Mutating a minibinder against a staphylococcal Rib/alpha-like protein

The target is a Rib/alpha-like domain-containing protein from Staphylococcus.

Target sequence: ETQLPDGTVEGRVDVGVTVTYPDGTTDHITVPVVTQNQPDNEKYEPTTTGITKVYGTPTTAAEVTGSVRIPHFPVDGKQPVVTVNDPRQLPNGKKEGQINVPVTVTYPDGTKDHMTVPVITGKQADNEKYDPITLGVVKNYGDPTTAADVTDSIQIPTYPVGGQQPVATVDDETQ

Starting binder sequence: RRRVEDPKEYVGMPVRLDGELYEVVKAANAENPYADNFVAVLLRDVRTGEEFTIQLPAEELYEMRREAQR

Co-folded model of the target and the binder:
Amino acid sequence: ETQLPDGTVEGRVDVGVTVTYPDGTTDHITVPVVTQNQPDNEKYEPTTTGITKVYGTPTTAAEVTGSVRIPHFPVDGKQPVVTVNDPRQLPNGKKEGQINVPVTVTYPDGTKDHMTVPVITGKQADNEKYDPITLGVVKNYGDPTTAADVTDSIQIPTYPVGGQQPVATVDDETQ
Amino acid sequence: RRRVEDPKEYVGMPVRLDGELYEVVKAANAENPYADNFVAVLLRDVRTGEEFTIQLPAEELYEMRREAQR
């Protein structure tokens, strides 16, 4: 009974059995007990570094799958294959924030792990989001133009009214 | 420049990943359904001795080597 495997060690254990008959005679045999190998998806736990992207940069399936780490997986032999579950979910880079892309790791023994890869798209630069406009400055002959006349003519449509505001300055006031 | 198709050529390569220095201990070809030229490499942190496997395009491995040489 103390010889019985508990299932935590892969391999073969031969267990001795005694058969005792009613006339007191006995037979002795061995029974092979095989604990099968642990499935790959239970043995390994994949991780990801995630992906950080500049706004406007699309993310490819190869980038997503290449971000997956499989600690301790042996390099000798067949390697796991990582796939993106739905390539239509790959971020195109036009939405700031995080999108979690589902992937599947398929191990050489056919078992699978499922996980997500976070893809983080950064904020759009202000100069790409906003376009300043002006109607120009019109002066009577002899009326000098100040820097404030020029900068006051500038509007930045849709810029939010709260928070820190953009600052306009004249590049060369002697002109 | 020519692609390297024998993964043993990567063994011993110093690489830098996330600021830390590693050595490629073992390498194998890896299949990626979206790109050719993927390799699997076992990296060992030269300072701590800790190891892990990653899969990536071979050209990215060369970029990591360039970072290790700076």

Every structure and every change in binding described here is a computational prediction, not an experimental observation.

1. What do P14R, in the binder's first strand, and E60R, in its helix, do to the starting design? Prediction: The pair is predicted to be harmless, with no real gain either. The starting design has no reliable placement on the target, and neither new arginine finds a lasting partner there, so the added positive charge seems to go unused. The starting sequence remains the working design.

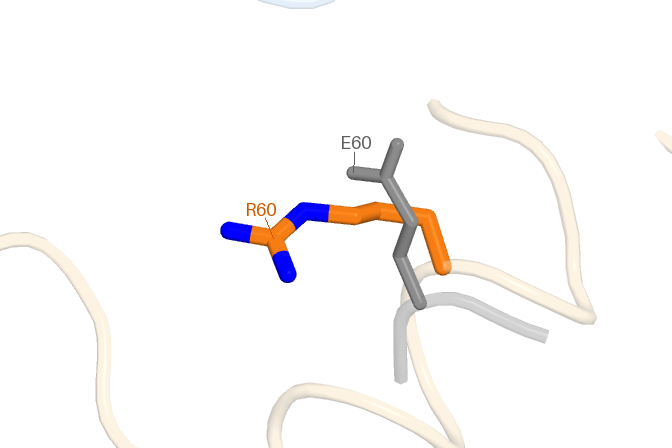
Close-up of E60R, with no target residue near enough to draw; in the close-ups, the old side chain is gray, the new one orange and any target residues blue. Each close-up shows one of several predicted models, with close polar atoms joined by dashes; the description keeps to bonds found in a majority of the models.

2. What happens when L42E in the third strand is combined with P57T in the fourth? Prediction: This mutant is predicted to be harmful. One mutation trades a hydrophobic side chain for an acid, and the other removes proline's constraint on the backbone. Neither the working design nor the mutant docks convincingly, so contacts cannot say which change matters. Both are dropped.

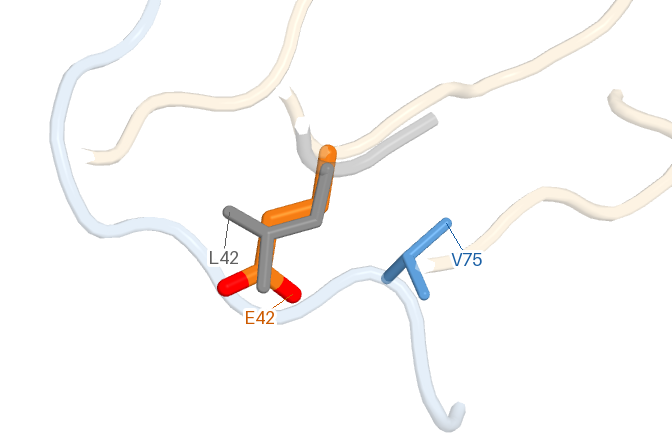
Close-up of L42E, with the target's Val75.

3. How does L42E fare alone? Prediction: The model again finds a harmful change, so P57T is not needed for a loss. Glutamate is less suited than leucine to a strand and costs more to shield from water, but with the binder's placement still uncertain these are only possible reasons. The working design keeps Leu42.

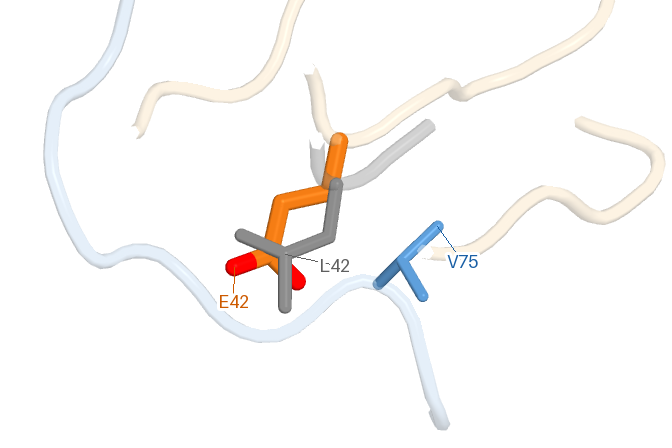
The L42E mutation beside Val75 of the target.

4. What is the effect of N32F in a binder loop together with A40N in the third strand? Prediction: A harmful effect is expected. The loop gains an aromatic ring and the strand gains a polar amide, yet the binder still has no well-defined position on the target. No contact explains the loss, and neither mutation is kept.

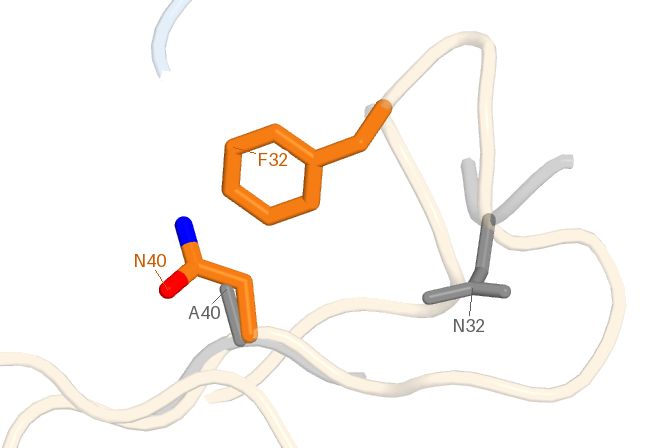
Close-up of A40N and N32F, with the old binder superposed on the new pose and no target residue near enough to draw.

5. How does the design respond to Y34L, in the same loop? Prediction: The swap is predicted to be harmful. Leucine is hydrophobic but lacks tyrosine's flat ring and hydrogen-bonding hydroxyl. Either feature could matter, although there is no trustworthy interface in which to check. Tyr34 stays.

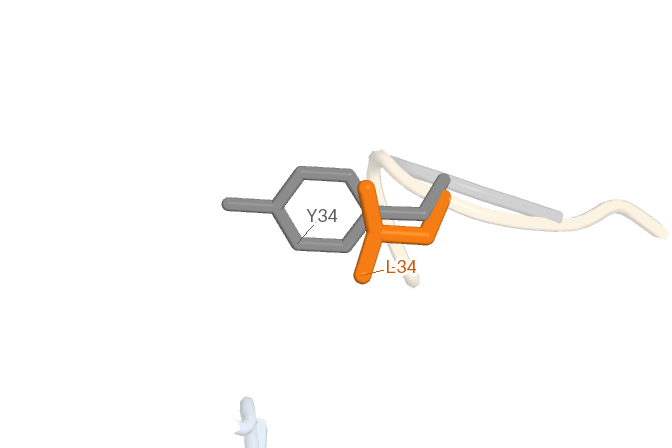
Close-up of Y34L, with the old binder superposed on the new pose and no target residue in range.

6. What follows from E31D in that loop and Y62D in the helix? Prediction: Together they are predicted to be helpful. The binder now settles into a defined position, its fourth strand lying against the target's loop around Ile70. Neither aspartate makes a steady contact with the target, so the benefit is probably indirect, perhaps through the binder's shape or the removal of a competing way to dock. The credit cannot be divided, and both mutations enter the working design.

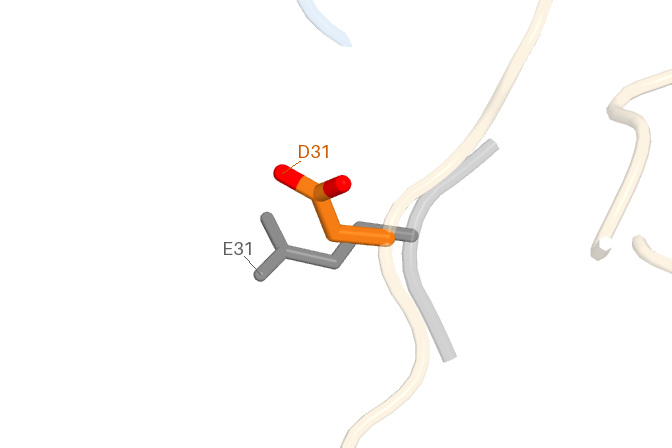
Close-up of E31D, with no target residue close enough to be shown.

7. What does I54F do in the fourth strand? Prediction: It is predicted to be very harmful. The binder's Ile54 packs against the target's Gly66, and with phenylalanine the binder no longer docks reliably. Glycine has no side chain, so a neighbor can come right up to the target's backbone. The likely reading is that isoleucine fits this close approach and a larger, rigid ring does not. Ile54 is retained.

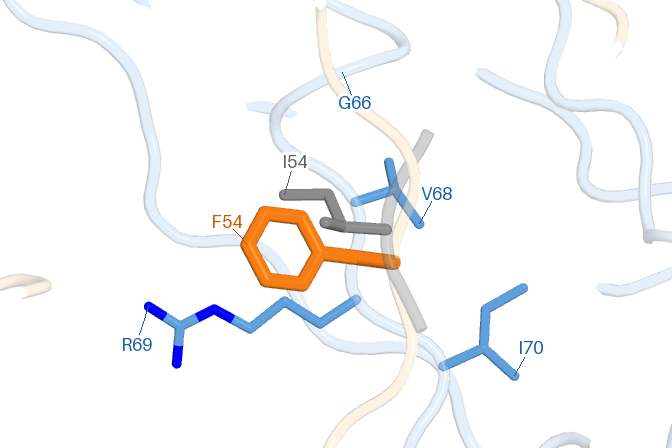
The I54F mutation with target residues Gly66, Val68, Arg69 and Ile70.

8. How do V25L in the second strand and V41A in the third act together? Prediction: The computed effect is strongly harmful, and the defined binding position disappears. The binder's Val25 had no steady target contact, and its Val41 only grazed the target's Val75, so lost contacts explain little. Valine favors strands, and replacing two at once may disturb the sheet that presents the binding surface. Both valines stay.

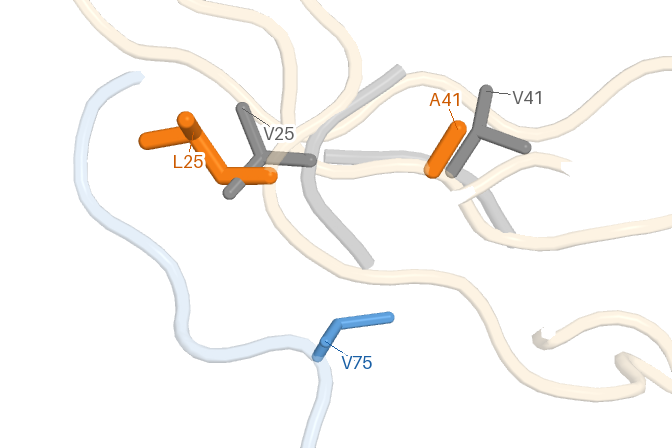
Close-up of V41A and V25L, with the target's Val75.

9. What if V41A is paired with its neighbor L42E? Prediction: This mutant too is predicted to be very harmful. In the working design, Val41 brushes the target's Val75, and Leu42 brushes its Phe73 and Val75. The mutant has no dependable placement. Removing two adjacent hydrophobic side chains may weaken the strand or its fit against this nonpolar patch, but their separate shares are unknown. Neither mutation is adopted.

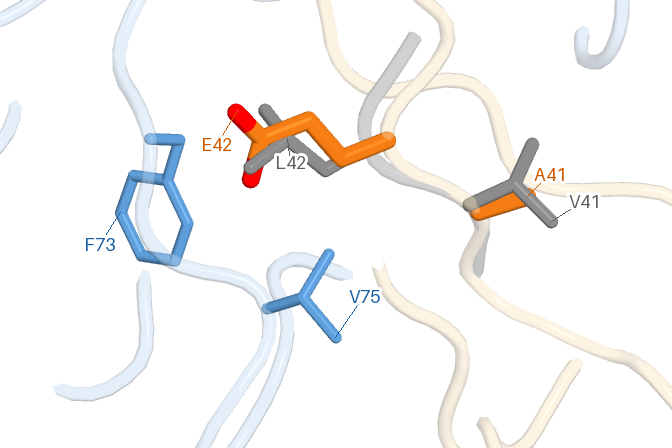
Close-up of L42E and V41A, with the target's Phe73 and Val75.

10. What comes of T53Y in the fourth strand? Prediction: The model rates it as helpful. The binder's Thr53 makes a backbone-to-backbone hydrogen bond with the target's Ile70, hydrogen-bonds to the backbone of Phe73 and packs against that residue. Tyr53 gives up the bond to Phe73 but keeps the one to Ile70. It packs against the target's Ile70, Phe73, Val75, Gln79 and Pro80, and hydrogen-bonds to Gln79. A ring with a polar tip plausibly suits this mostly nonpolar pocket with an amide alongside. Elsewhere, the binder's Tyr34 gains packing on the target's Ala62, while the binder's Ala40 loses touch with Gln79. T53Y joins the working design.

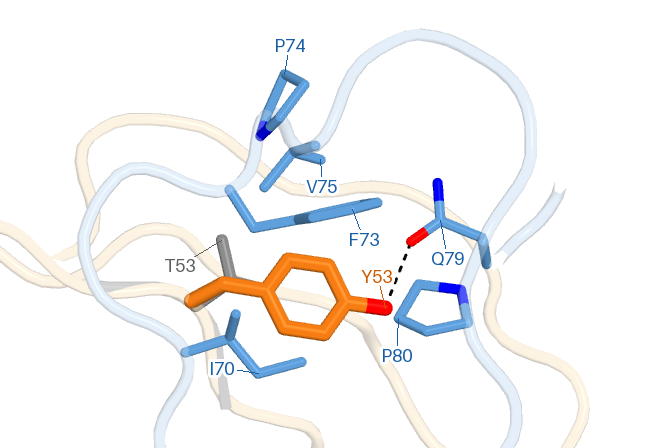
The T53Y mutation among target residues Ile70, Phe73, Pro74, Val75, Gln79 and Pro80.

11. With Tyr53 in place, what does V41A do alone? Prediction: It is predicted to be harmful. Alanine grazes the target's Val75 just as valine did, and the differences lie farther away. The binder's Tyr22 loses a hydrogen bond to the target's Arg69, and its Tyr34 no longer packs on the target's Ala62. This suggests that Val41 supports the binder's shape more than it grips the target. It stays in the working design.

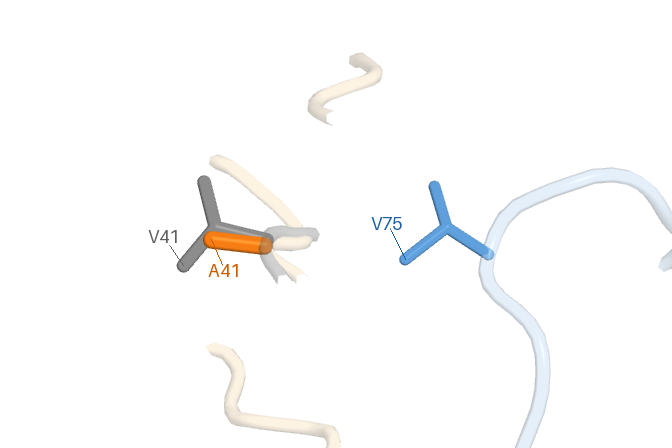
Close-up of V41A, with Val75 of the target.

12. What is the result of L42H in the third strand? Prediction: A harmful result is predicted. Where Leu42 only skims the target's Phe73 and Val75, His42 hydrogen-bonds to the Phe73 backbone and packs on Val75. The binder's Tyr53 also gains packing on the target's Pro74, but its Tyr22 loses the bond to Arg69. The contacts do not clearly account for the outcome, and they show that a new hydrogen bond need not mean stronger predicted binding. The mutation is discarded.

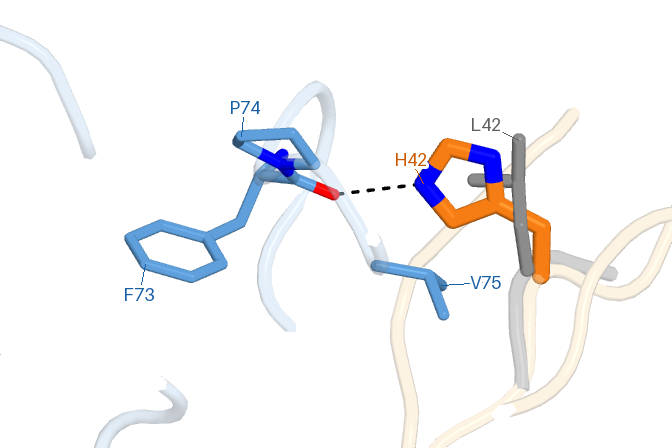
The L42H mutation with the target's Phe73, Pro74 and Val75.

13. How do F38V and L42E, both in the third strand, fare together? Prediction: The combination is predicted to be helpful. The binder's Phe38 packed on the target's Ala62, whereas Val38 has no steady contact. Glu42 only lightly touches the target's Phe73, Pro74 and Val75. Nothing here obviously explains a gain, although a smaller, strand-favoring residue at 38 might let the binder seat better. Earlier mutants containing L42E lost ground, but they lacked both Tyr53 and Val38, and F38V is not tested alone, so neither mutation can claim the credit. Both are carried forward.

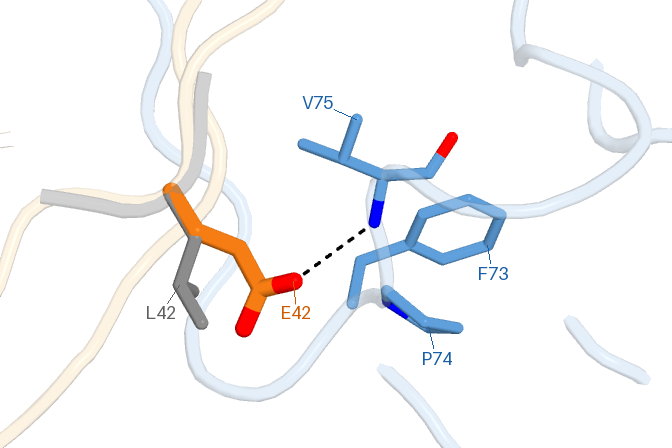
Close-up of L42E, with target residues Phe73, Pro74 and Val75.

14. What does Y53R do in the fourth strand? Prediction: The change is expected to be severely harmful. Tyr53 pairs with the backbone of the target's Ile70 and fills the pocket lined by Ile70, Phe73, Val75, Gln79 and Pro80. With arginine, the binder has no reliable placement at all. Threonine and tyrosine are both uncharged, so the probable difficulty is burying a long, charged side chain among mostly nonpolar neighbors. The working design keeps Tyr53.

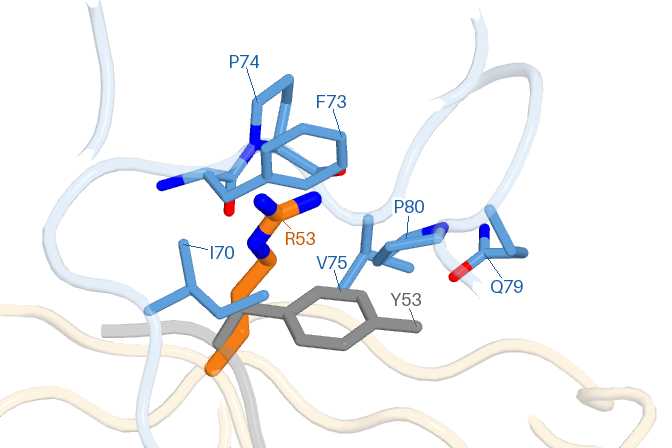
Close-up of Y53R, with the mutant superposed on the earlier design's pose and the target's Ile70, Phe73, Pro74, Val75, Gln79 and Pro80 drawn.

15. What happens with D45H in the third strand and Y53T in the fourth? Prediction: The pair is predicted to be harmless, leaving the design about level. Binder position 45 has no steady target contact with either side chain. Thr53 keeps the backbone bond to the target's Ile70, hydrogen-bonds to the Phe73 backbone and packs on Val75. The tyrosine's wider contacts are gone, but the binder's Ala30 and Ala40 now pack on the target's Gln79, which may compensate. The binder also loses the bond from its Tyr22 to Arg69 and the backbone bond from its Glu51 to His72. Tyrosine thus seems dispensable in this setting, though D45H could be masking a cost. The working design is unchanged.

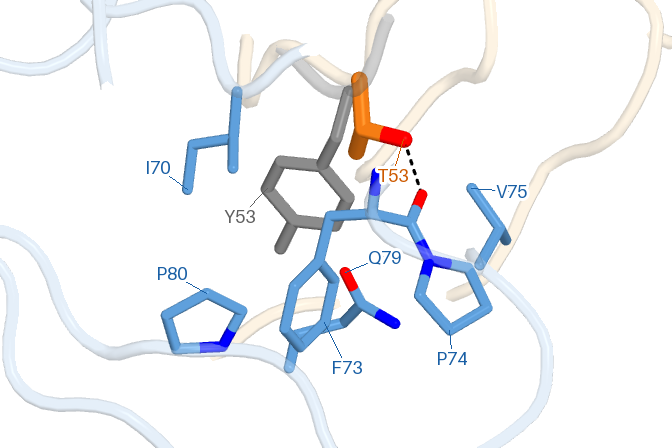
The Y53T mutation with target residues Ile70, Phe73, Pro74, Val75, Gln79 and Pro80.

The best design overall is mutant 13, which carries E31D, F38V, L42E, T53Y and Y62D. It has a confidently modelled interface and is predicted to bind far better than the starting design.

Final binder sequence: RRRVEDPKEYVGMPVRLDGELYEVVKAANADNPYADNVVAVELRDVRTGEEFYIQLPAEELDEMRREAQR

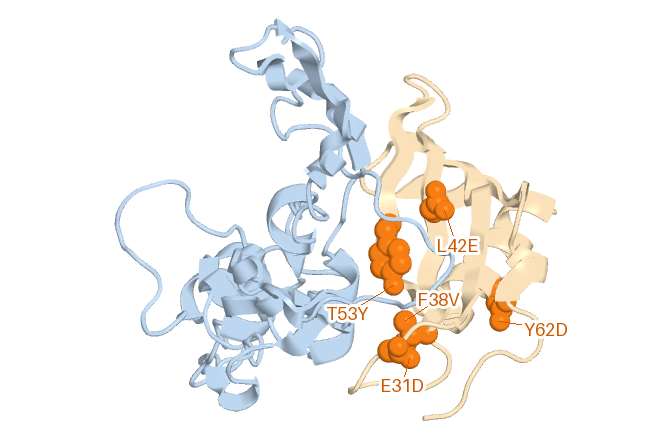
The whole final complex, with the target in pale blue, the binder in pale orange and the side chains that differ from the start as orange spheres.

What does this target want from a binder? The predictions favor a strand laid along its loop, with backbone hydrogen bonds from binder Glu51 to target His72 and from binder Tyr53 to target Ile70. Position 53 does best with an uncharged side chain: tyrosine fills the pocket between the target's Ile70 and Pro80, and threonine can serve in some settings. Position 54 favors isoleucine over a bulky ring against the target's Gly66. Alongside them, the binder's Phe52 packs on Arg69 and its Gln55 hydrogen-bonds to the backbone of Pro80.

A binder loop forms a second patch. Its Tyr34 packs on the target's Ala61, Ala62, Thr65 and Thr83 and hydrogen-bonds to the Val84 backbone, a job suited to a ring with a hydroxyl. Its Asn32 hydrogen-bonds to Thr65, and its Pro33 rests on Val81. Polar contacts complete the modelled interface. The binder's Asp18 forms a salt bridge with Arg69 and a hydrogen bond with Thr49, its Tyr22 bonds to Arg69, and its Lys26 lies on Val75 and pairs with Asp76. These three positions were not mutated, so their importance is inferred from the structure alone.

The predictions argue against arginine at binder position 53, phenylalanine at 54, leucine at 34, histidine at 42 and trimming Val41 to alanine. They support Glu42 only in the company of Val38 and Tyr53, and they favor keeping Asp31 and Asp62 as a pair, although neither steadily touches the target.